Nanobody variants against Bdellovibrionales PurS

The starting design was a 125-residue nanobody (VHH) directed at PurS from Bdellovibrionales, a subunit of phosphoribosylformylglycinamidine synthase. All structures and binding effects here are model predictions, not experimental results.

Target sequence: MKVGIKIMPRDVILDTQGRAVESSMKSNGFELLSCRVGKYVEVTVASENKAEAQSQVEKMLKEGGLYNPLIEKFEIQIN

Starting nanobody: QVQLVESGGGSVQAGGSLRLSCAASGQNVKLNMAGWFRQAPGKEREGVAALLVSSGRTYYADSVKGRFTVSLDNAKNTVYLQMNSLKPEDTALYYCAAEKESSSVSSLYNEKLYWGQGTQVTVSA

The predicted pose of the binder on its target:
Amino acid sequence: MKVGIKIMPRDVILDTQGRAVESSMKSNGFELLSCRVGKYVEVTVASENKAEAQSQVEKMLKEGGLYNPLIEKFEIQIN
Amino acid sequence: QVQLVESGGGSVQAGGSLRLSCAASGQNVKLNMAGWFRQAPGKEREGVAALLVSSGRTYYADSVKGRFTVSLDNAKNTVYLQMNSLKPEDTALYYCAAEKESSSVSSLYNEKLYWGQGTQVTVSA
Repeated sequence: MKVGIKIMPRDVILDTQGRAVESSMKSNGFELLSCRVGKYVEVTVASENKAEAQSQVEKMLKEGGLYNPLIEKFEIQIN
Repeated sequence: QVQLVESGGGSVQAGGSLRLSCAASGQNVKLNMAGWFRQAPGKEREGVAALLVSSGRTYYADSVKGRFTVSLDNAKNTVYLQMNSLKPEDTALYYCAAEKESSSVSSLYNEKLYWGQGTQVTVSA
């Protein structure tokens, strides 16, 4: 089963990449209020049970170090 | 709701140590993450150290690795920051922060950090 993971910078953390994109877009004449840049991770697991697959991926995040909770937050996405 | 109260800030000379404490309280409080952030005058707030409650896994800013240790006393709902080999660059207002455990396995995305009021750490040369 394919599991998606949206990993975004926490709101309090300076997102240098998002600020750089925001500045570039404004300089090029585009209007935007803000920009935040994260990453999307796809993990394939053998389970075909959604709840089991989600639990496995949550362990990867919290026990395996797949994200850094000091600076990031995540959302698990299963279709 | 989570209330966070920091203590242990103060002034020390370079090379010294301090231990910060943060007591967490509130009804039905289970934490996902507890940690420390800091903000020096004229600088952006930055993450210092964090601990995931479920795994005990710890995370540190590169500037403090090997010098600072974050820990949790579950019985007291208290998170600590042991700061050793302090440098003048560590001078900042230190904030305790916590994130509640989510009952939804799909996301912690919408959880906000709870913040203490901050405790000042000043390191003189």

Numbering is sequential along each chain and follows no antibody scheme. The nanobody's CDR1 and CDR2 gathered around target K62 and the loop carrying P69 and L70. CDR3 lay against the target strand at K73–E75, and its E99 formed a salt bridge with target R10. Framework R45 and W115 packed on target V12. Each variant was built on the best design so far, called the template, and compared with it.

1. M33→L with L108→F was computed to be unfavorable. In CDR1, M33 had only grazed target R10 and P69, and leucine packed on P69. In CDR3, phenylalanine rested on target F74 as L108 had, finding no new partner. Framework R45 lost target V12, which may have offset the closer fit at P69. The template was retained.

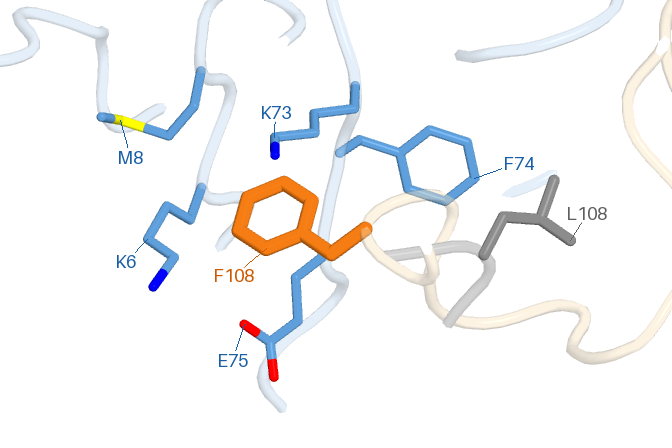
L108→F near target K73, F74 and E75, with the old binder laid onto the new pose, the old side chain gray, the new one orange and target residues blue. Here and below, any dashes link polar atoms that lie close in one sampled model; a bond that most other predictions lack is treated as absent in the text.

2. S54→N with L113→R was predicted to be harmful, and neither edit was kept. CDR2 residue 54 went from brushing target K62 to packing on E63. In CDR3, arginine preserved the packing of L113 on target R10 and hydrogen-bonded to the P69 backbone, but brought like charges together. That repulsion may have contributed to a shift in pose, in which binder N32 and S55 lost their hydrogen bonds to target K62.

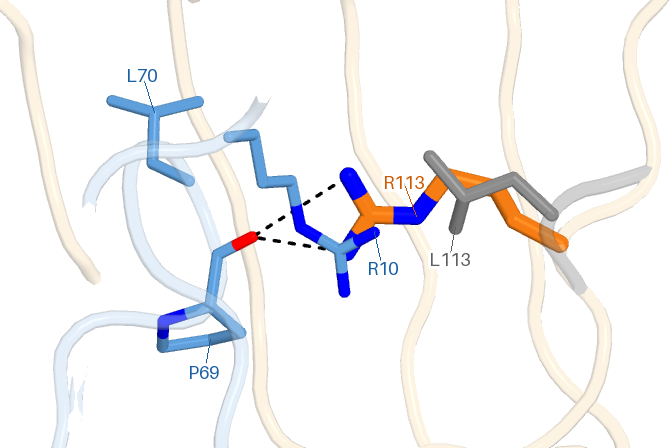
L113→R with target R10, P69 and L70, the old binder superposed on the new pose.

3. S55→N with V105→N was expected to enhance affinity. CDR2 residue 55 kept its hydrogen bond to the target K62 backbone but stopped packing on E63, and binder R57 left target G65. CDR3 residue 105 still packed on target Q54, where an amide may suit the polar helix surface better than valine. These contacts did not clearly explain the gain. The variant became the template, carrying both edits forward.

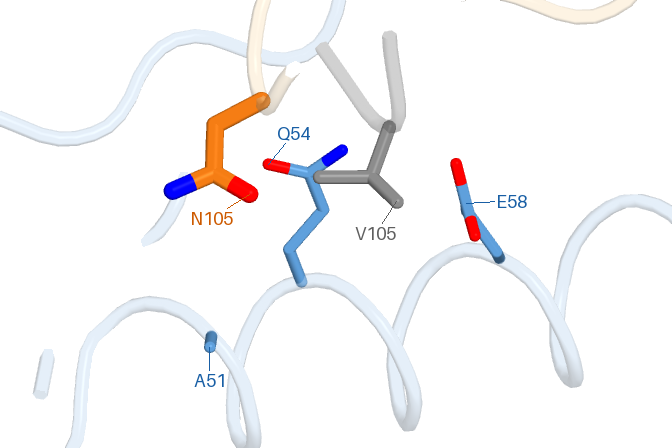
V105→N beside target A51, Q54 and E58.

4. M33→Y with S107→R was expected to reduce affinity. The CDR1 tyrosine packed on target R10 and P69 and hydrogen-bonded to the P69 backbone, but binder E99 lost its salt bridge to R10, perhaps through crowding. In CDR3, S107 had bonded to the target F74 backbone and packed on E75. Arginine hardly reached E75 despite its complementary charge. The template stood.

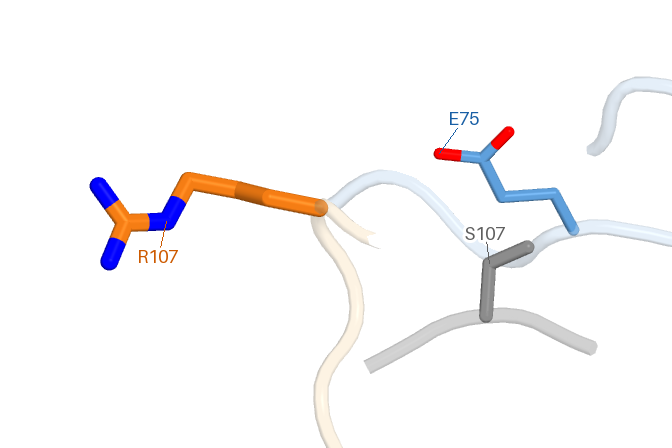
S107→R near target E75, with the old binder overlaid on the new pose.

5. S54→P with E99→Q was computed to be strongly unfavorable and was discarded. No reliable pose emerged, so new contacts could not be assigned. Glutamine removed the charge that had paired CDR3 with target R10. Proline replaced a serine that scarcely met target K62, but may have distorted CDR2 by restricting its backbone. Either edit could have been responsible.

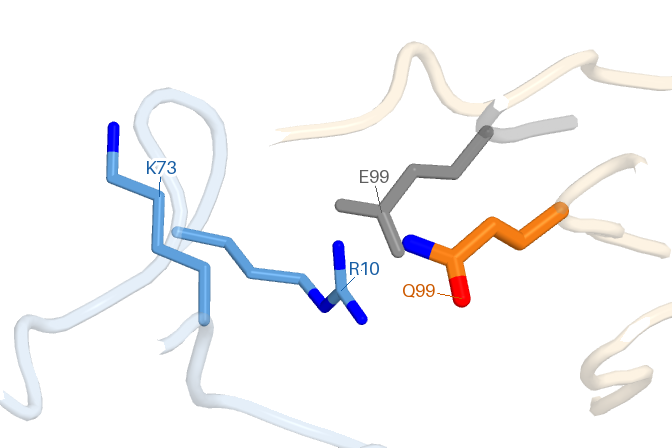
E99→Q with target R10 and K73.

6. Y59→T with S107→L was predicted to be harmful, leaving the template unchanged. In CDR2, Y59 had covered target N68 and P69, whereas the shorter threonine packed on L70. Leucine at 107 kept contact with target E75 but lost the hydrogen bond to the F74 backbone, as did the backbone of binder L108. Poorer loop coverage and looser strand pairing were both plausible costs.

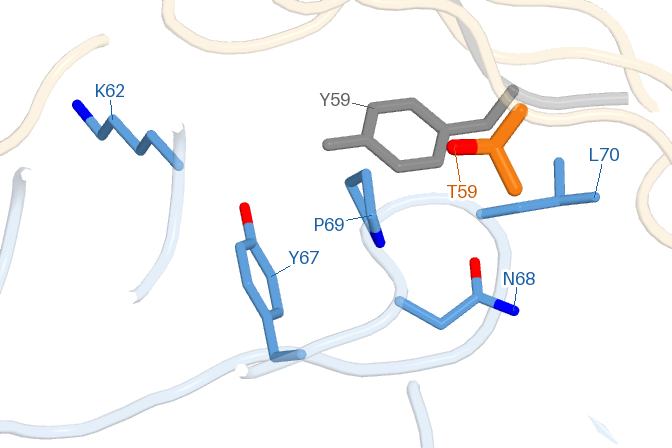
Y59→T beside target K62 and the Y67–L70 loop.

7. E99→G with Y109→T, both in CDR3, was computed to be unfavorable. Glycine gave up the salt bridge to target R10 and made no lasting contact. Y109 had spread over target K6, M8, K73 and E75, while threonine retained only the E75 packing and a hydrogen bond to the F74 backbone. New contacts from binder S106 to target I78 and binder L108 to target E58 apparently did not compensate. Both edits were dropped.

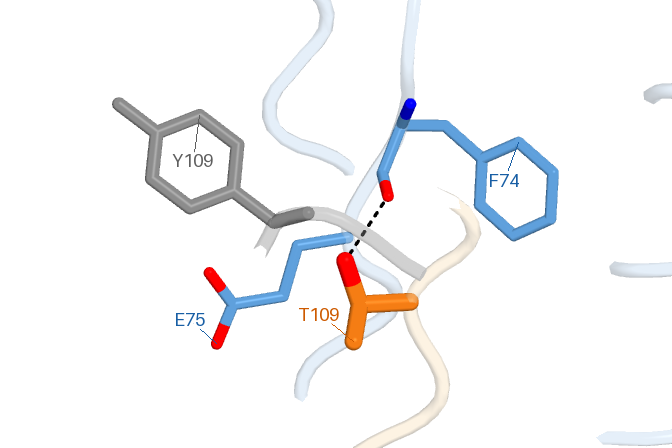
Y109→T with target F74 and E75, the old binder laid onto the new pose.

8. N32→S with L113→M was expected to reduce affinity and was not adopted. In CDR1, N32 had hydrogen-bonded to target K62, and serine, probably too short, found no stable partner. Methionine packed on target R10 much as leucine had. Binder Y59 traded packing on target N68 for a bond to the K62 backbone, and binder L108 lost its backbone pairing with target F74.

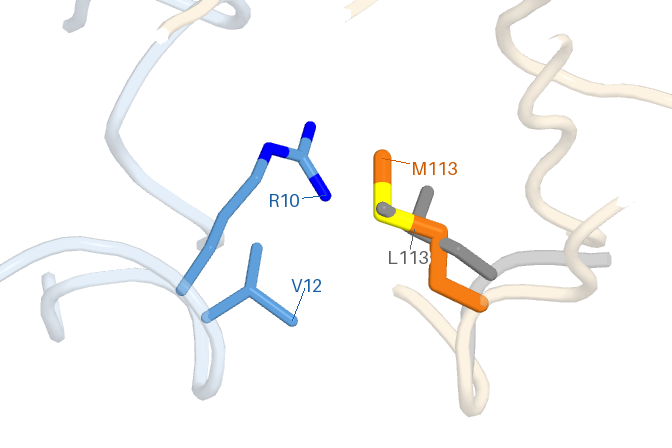
L113→M near target R10 and V12.

9. N32→H with Y59→L was predicted to be very harmful. The complex could not be modelled with confidence, and the template stayed. The edits replaced the amide bonded to target K62 and the aromatic ring lying on target N68 and P69. Disturbing both neighboring anchors may have been too much, though their separate effects were unknown.

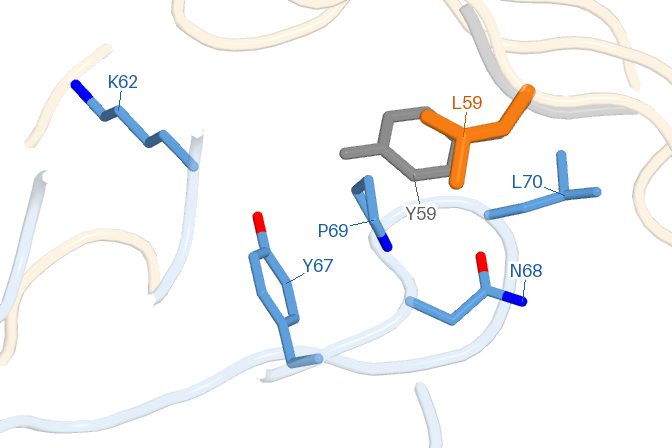
Y59→L alongside target K62, Y67, N68, P69 and L70.

10. N32→W with S107→E was predicted to be roughly harmless, with no clear gain. Tryptophan exchanged the hydrogen bond to target K62 for one to Y67 and packed on E58, K62 and F74, showing room for a large ring. Glutamate at 107 lost the bond to the target F74 backbone and only skimmed the like-charged E75. Binder E111 gained a salt bridge to target R10, while binder E101 lost one to target K62. Gains and losses may have cancelled, and the template was retained.

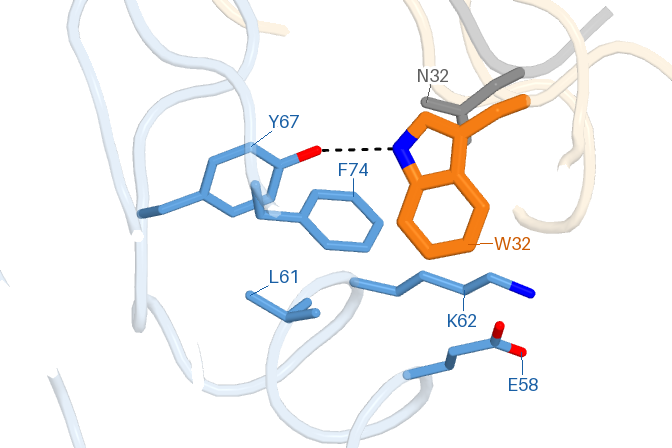
N32→W among target E58, L61, K62, Y67 and F74.

11. R57→N with S106→G was computed to be favorable. In CDR2, R57 had bonded to the target E63 backbone; asparagine bonded to the K62 backbone instead and removed a positive charge near that lysine. In CDR3, S106 had hardly met target Q54, whereas glycine bonded to it through its backbone, perhaps helped by greater flexibility. Binder N32 also gained a hydrogen bond to target Y67, S107 reached the target I76 backbone, and framework F37 packed on target R10. Both edits entered the template, their individual contributions unresolved.

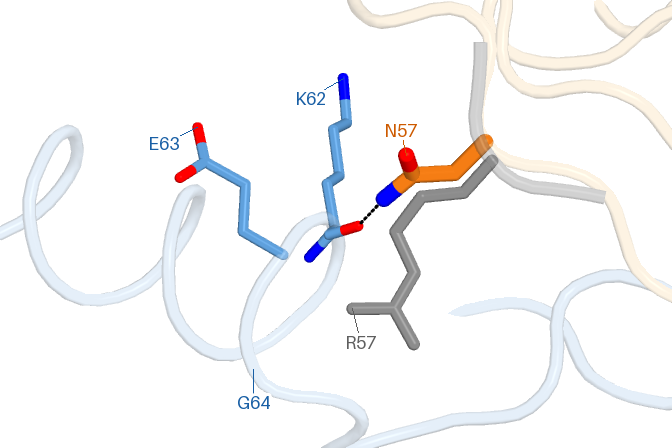
R57→N next to target K62, E63 and G64.

12. A50→P with N110→M was expected to reduce affinity. In CDR2, proline added target P69 to the L70 packing of alanine. In CDR3, N110 had packed on target K73 and F74 and hydrogen-bonded to the F74 backbone, but methionine kept only the F74 packing. Framework F37 also came away from target V12 and I13. The lost polar anchoring probably counted for more than the added packing, and the template stood.

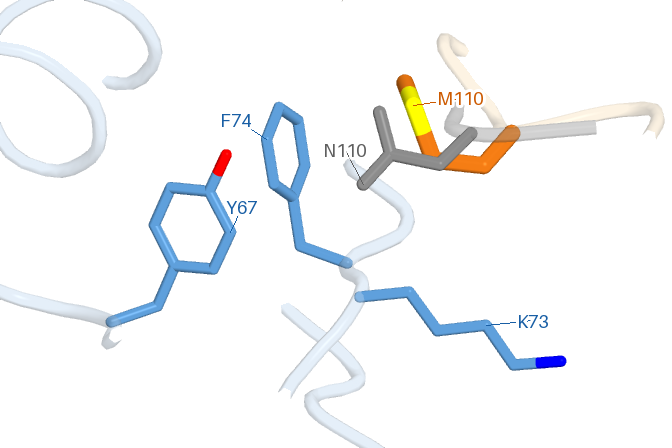
N110→M with target Y67, K73 and F74.

13. N57→E with E99→W was computed to be highly unfavorable and was set aside. Glutamate at 57 lost the bond to the target K62 backbone; unlike asparagine, its side chain cannot donate a hydrogen to a carbonyl. Tryptophan packed on target R10 but could not replace the salt bridge. The pose moved, and binder N32 released target K62 and Y67. A new salt bridge from binder E111 to target R10 did not rescue the variant.

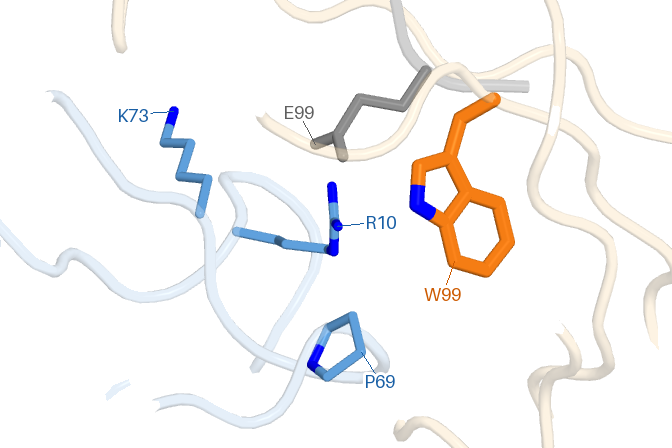
E99→W near target R10, P69 and K73.

14. E99→N with E101→L was expected to reduce affinity sharply, and neither was carried forward. No dependable pose was obtained. The edits removed the CDR3 salt bridges to target R10 and K62, respectively. Leucine would have relieved the repulsion between binder E101 and target E58, but the lost attraction plausibly mattered more.

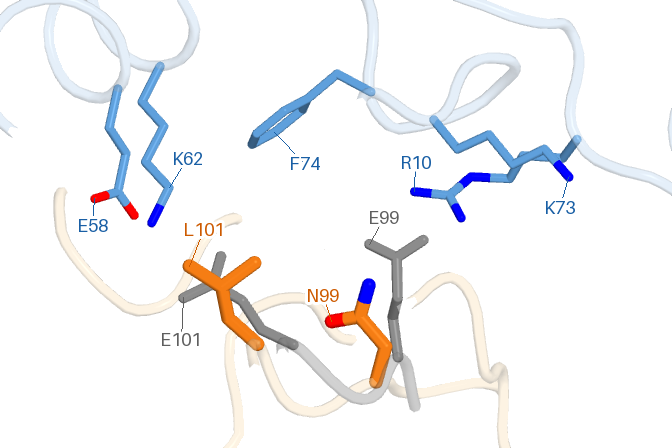
E99→N and E101→L with target R10, E58, K62, K73 and F74.

15. M33→W with Y109→R was predicted to be severely harmful. Tryptophan turned the marginal contacts of M33 into packing on target R10 and a hydrogen bond to the P69 backbone. However, binder N32 lost target K62 and Y67, and F37 lost target R10, suggesting that the ring displaced its neighbors. Arginine at 109 gave up the tyrosine's packing on target E75 and formed no persistent contact. The template remained.

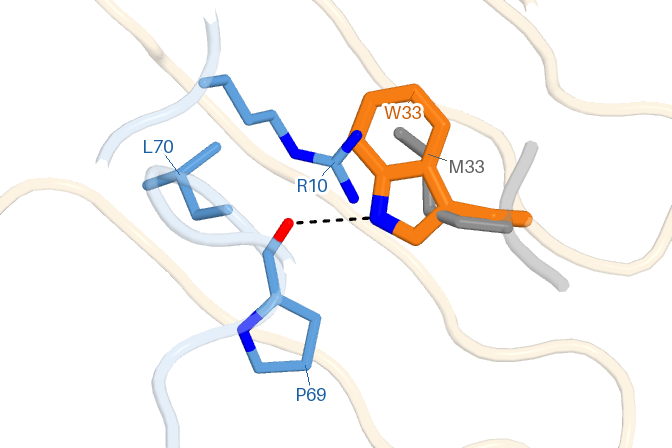
M33→W beside target R10, P69 and L70.

16. L52→Y with Y59→N, both in CDR2, was computed to be markedly unfavorable and was rejected. The binder could not be placed reliably. L52 had packed on target K62 and P69, and Y59 on P69. Enlarging one side chain while making the other small and polar may have spoiled the nonpolar fit around that proline.

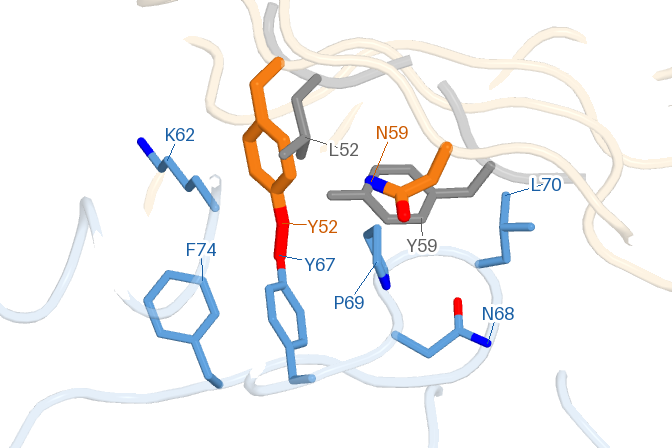
L52→Y and Y59→N with target K62, Y67–L70 and F74.

The best design overall was variant 11, carrying S55→N, R57→N, V105→N and S106→G. Its interface was modelled with confidence, and it was predicted to bind far better than the starting design.

Final nanobody: QVQLVESGGGSVQAGGSLRLSCAASGQNVKLNMAGWFRQAPGKEREGVAALLVSNGNTYYADSVKGRFTVSLDNAKNTVYLQMNSLKPEDTALYYCAAEKESSSNGSLYNEKLYWGQGTQVTVSA

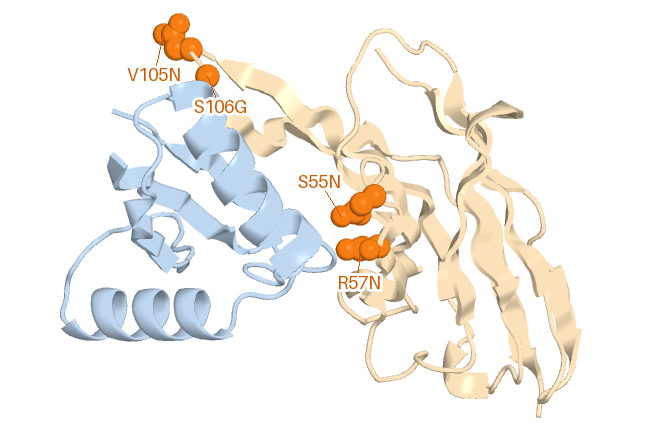
The whole final complex, with the target pale blue, the binder pale orange and side chains that differ from the start as orange spheres.

Because edits came in pairs, preferences at single positions remained inferences. The predictions favored acidic binder residues at 99 and 101, facing target R10 and K62, and neutral hydrogen-bond donors at 55 and 57 for the K62 backbone. Position 32 suited asparagine reaching target K62 and Y67, although tryptophan was tolerated in one pairing. Binder A50, L52 and an aromatic Y59 covered target P69 and L70, while F37, R45, L113 and W115 packed around target R10–I13. Along target Q54 and the K73–I76 strand, the favored CDR3 combined N105, small residues at 106 and 107, packing from L108 and Y109, and backbone bonding from L108 and N110.

The predictions argued against removing the charge at binder 99, replacing Y59 or Y109, placing arginine at 113 beside target R10, or adding a bulky ring at 33. Extra local contacts generally brought no predicted benefit when the hold on target R10, K62 or the strand backbone loosened.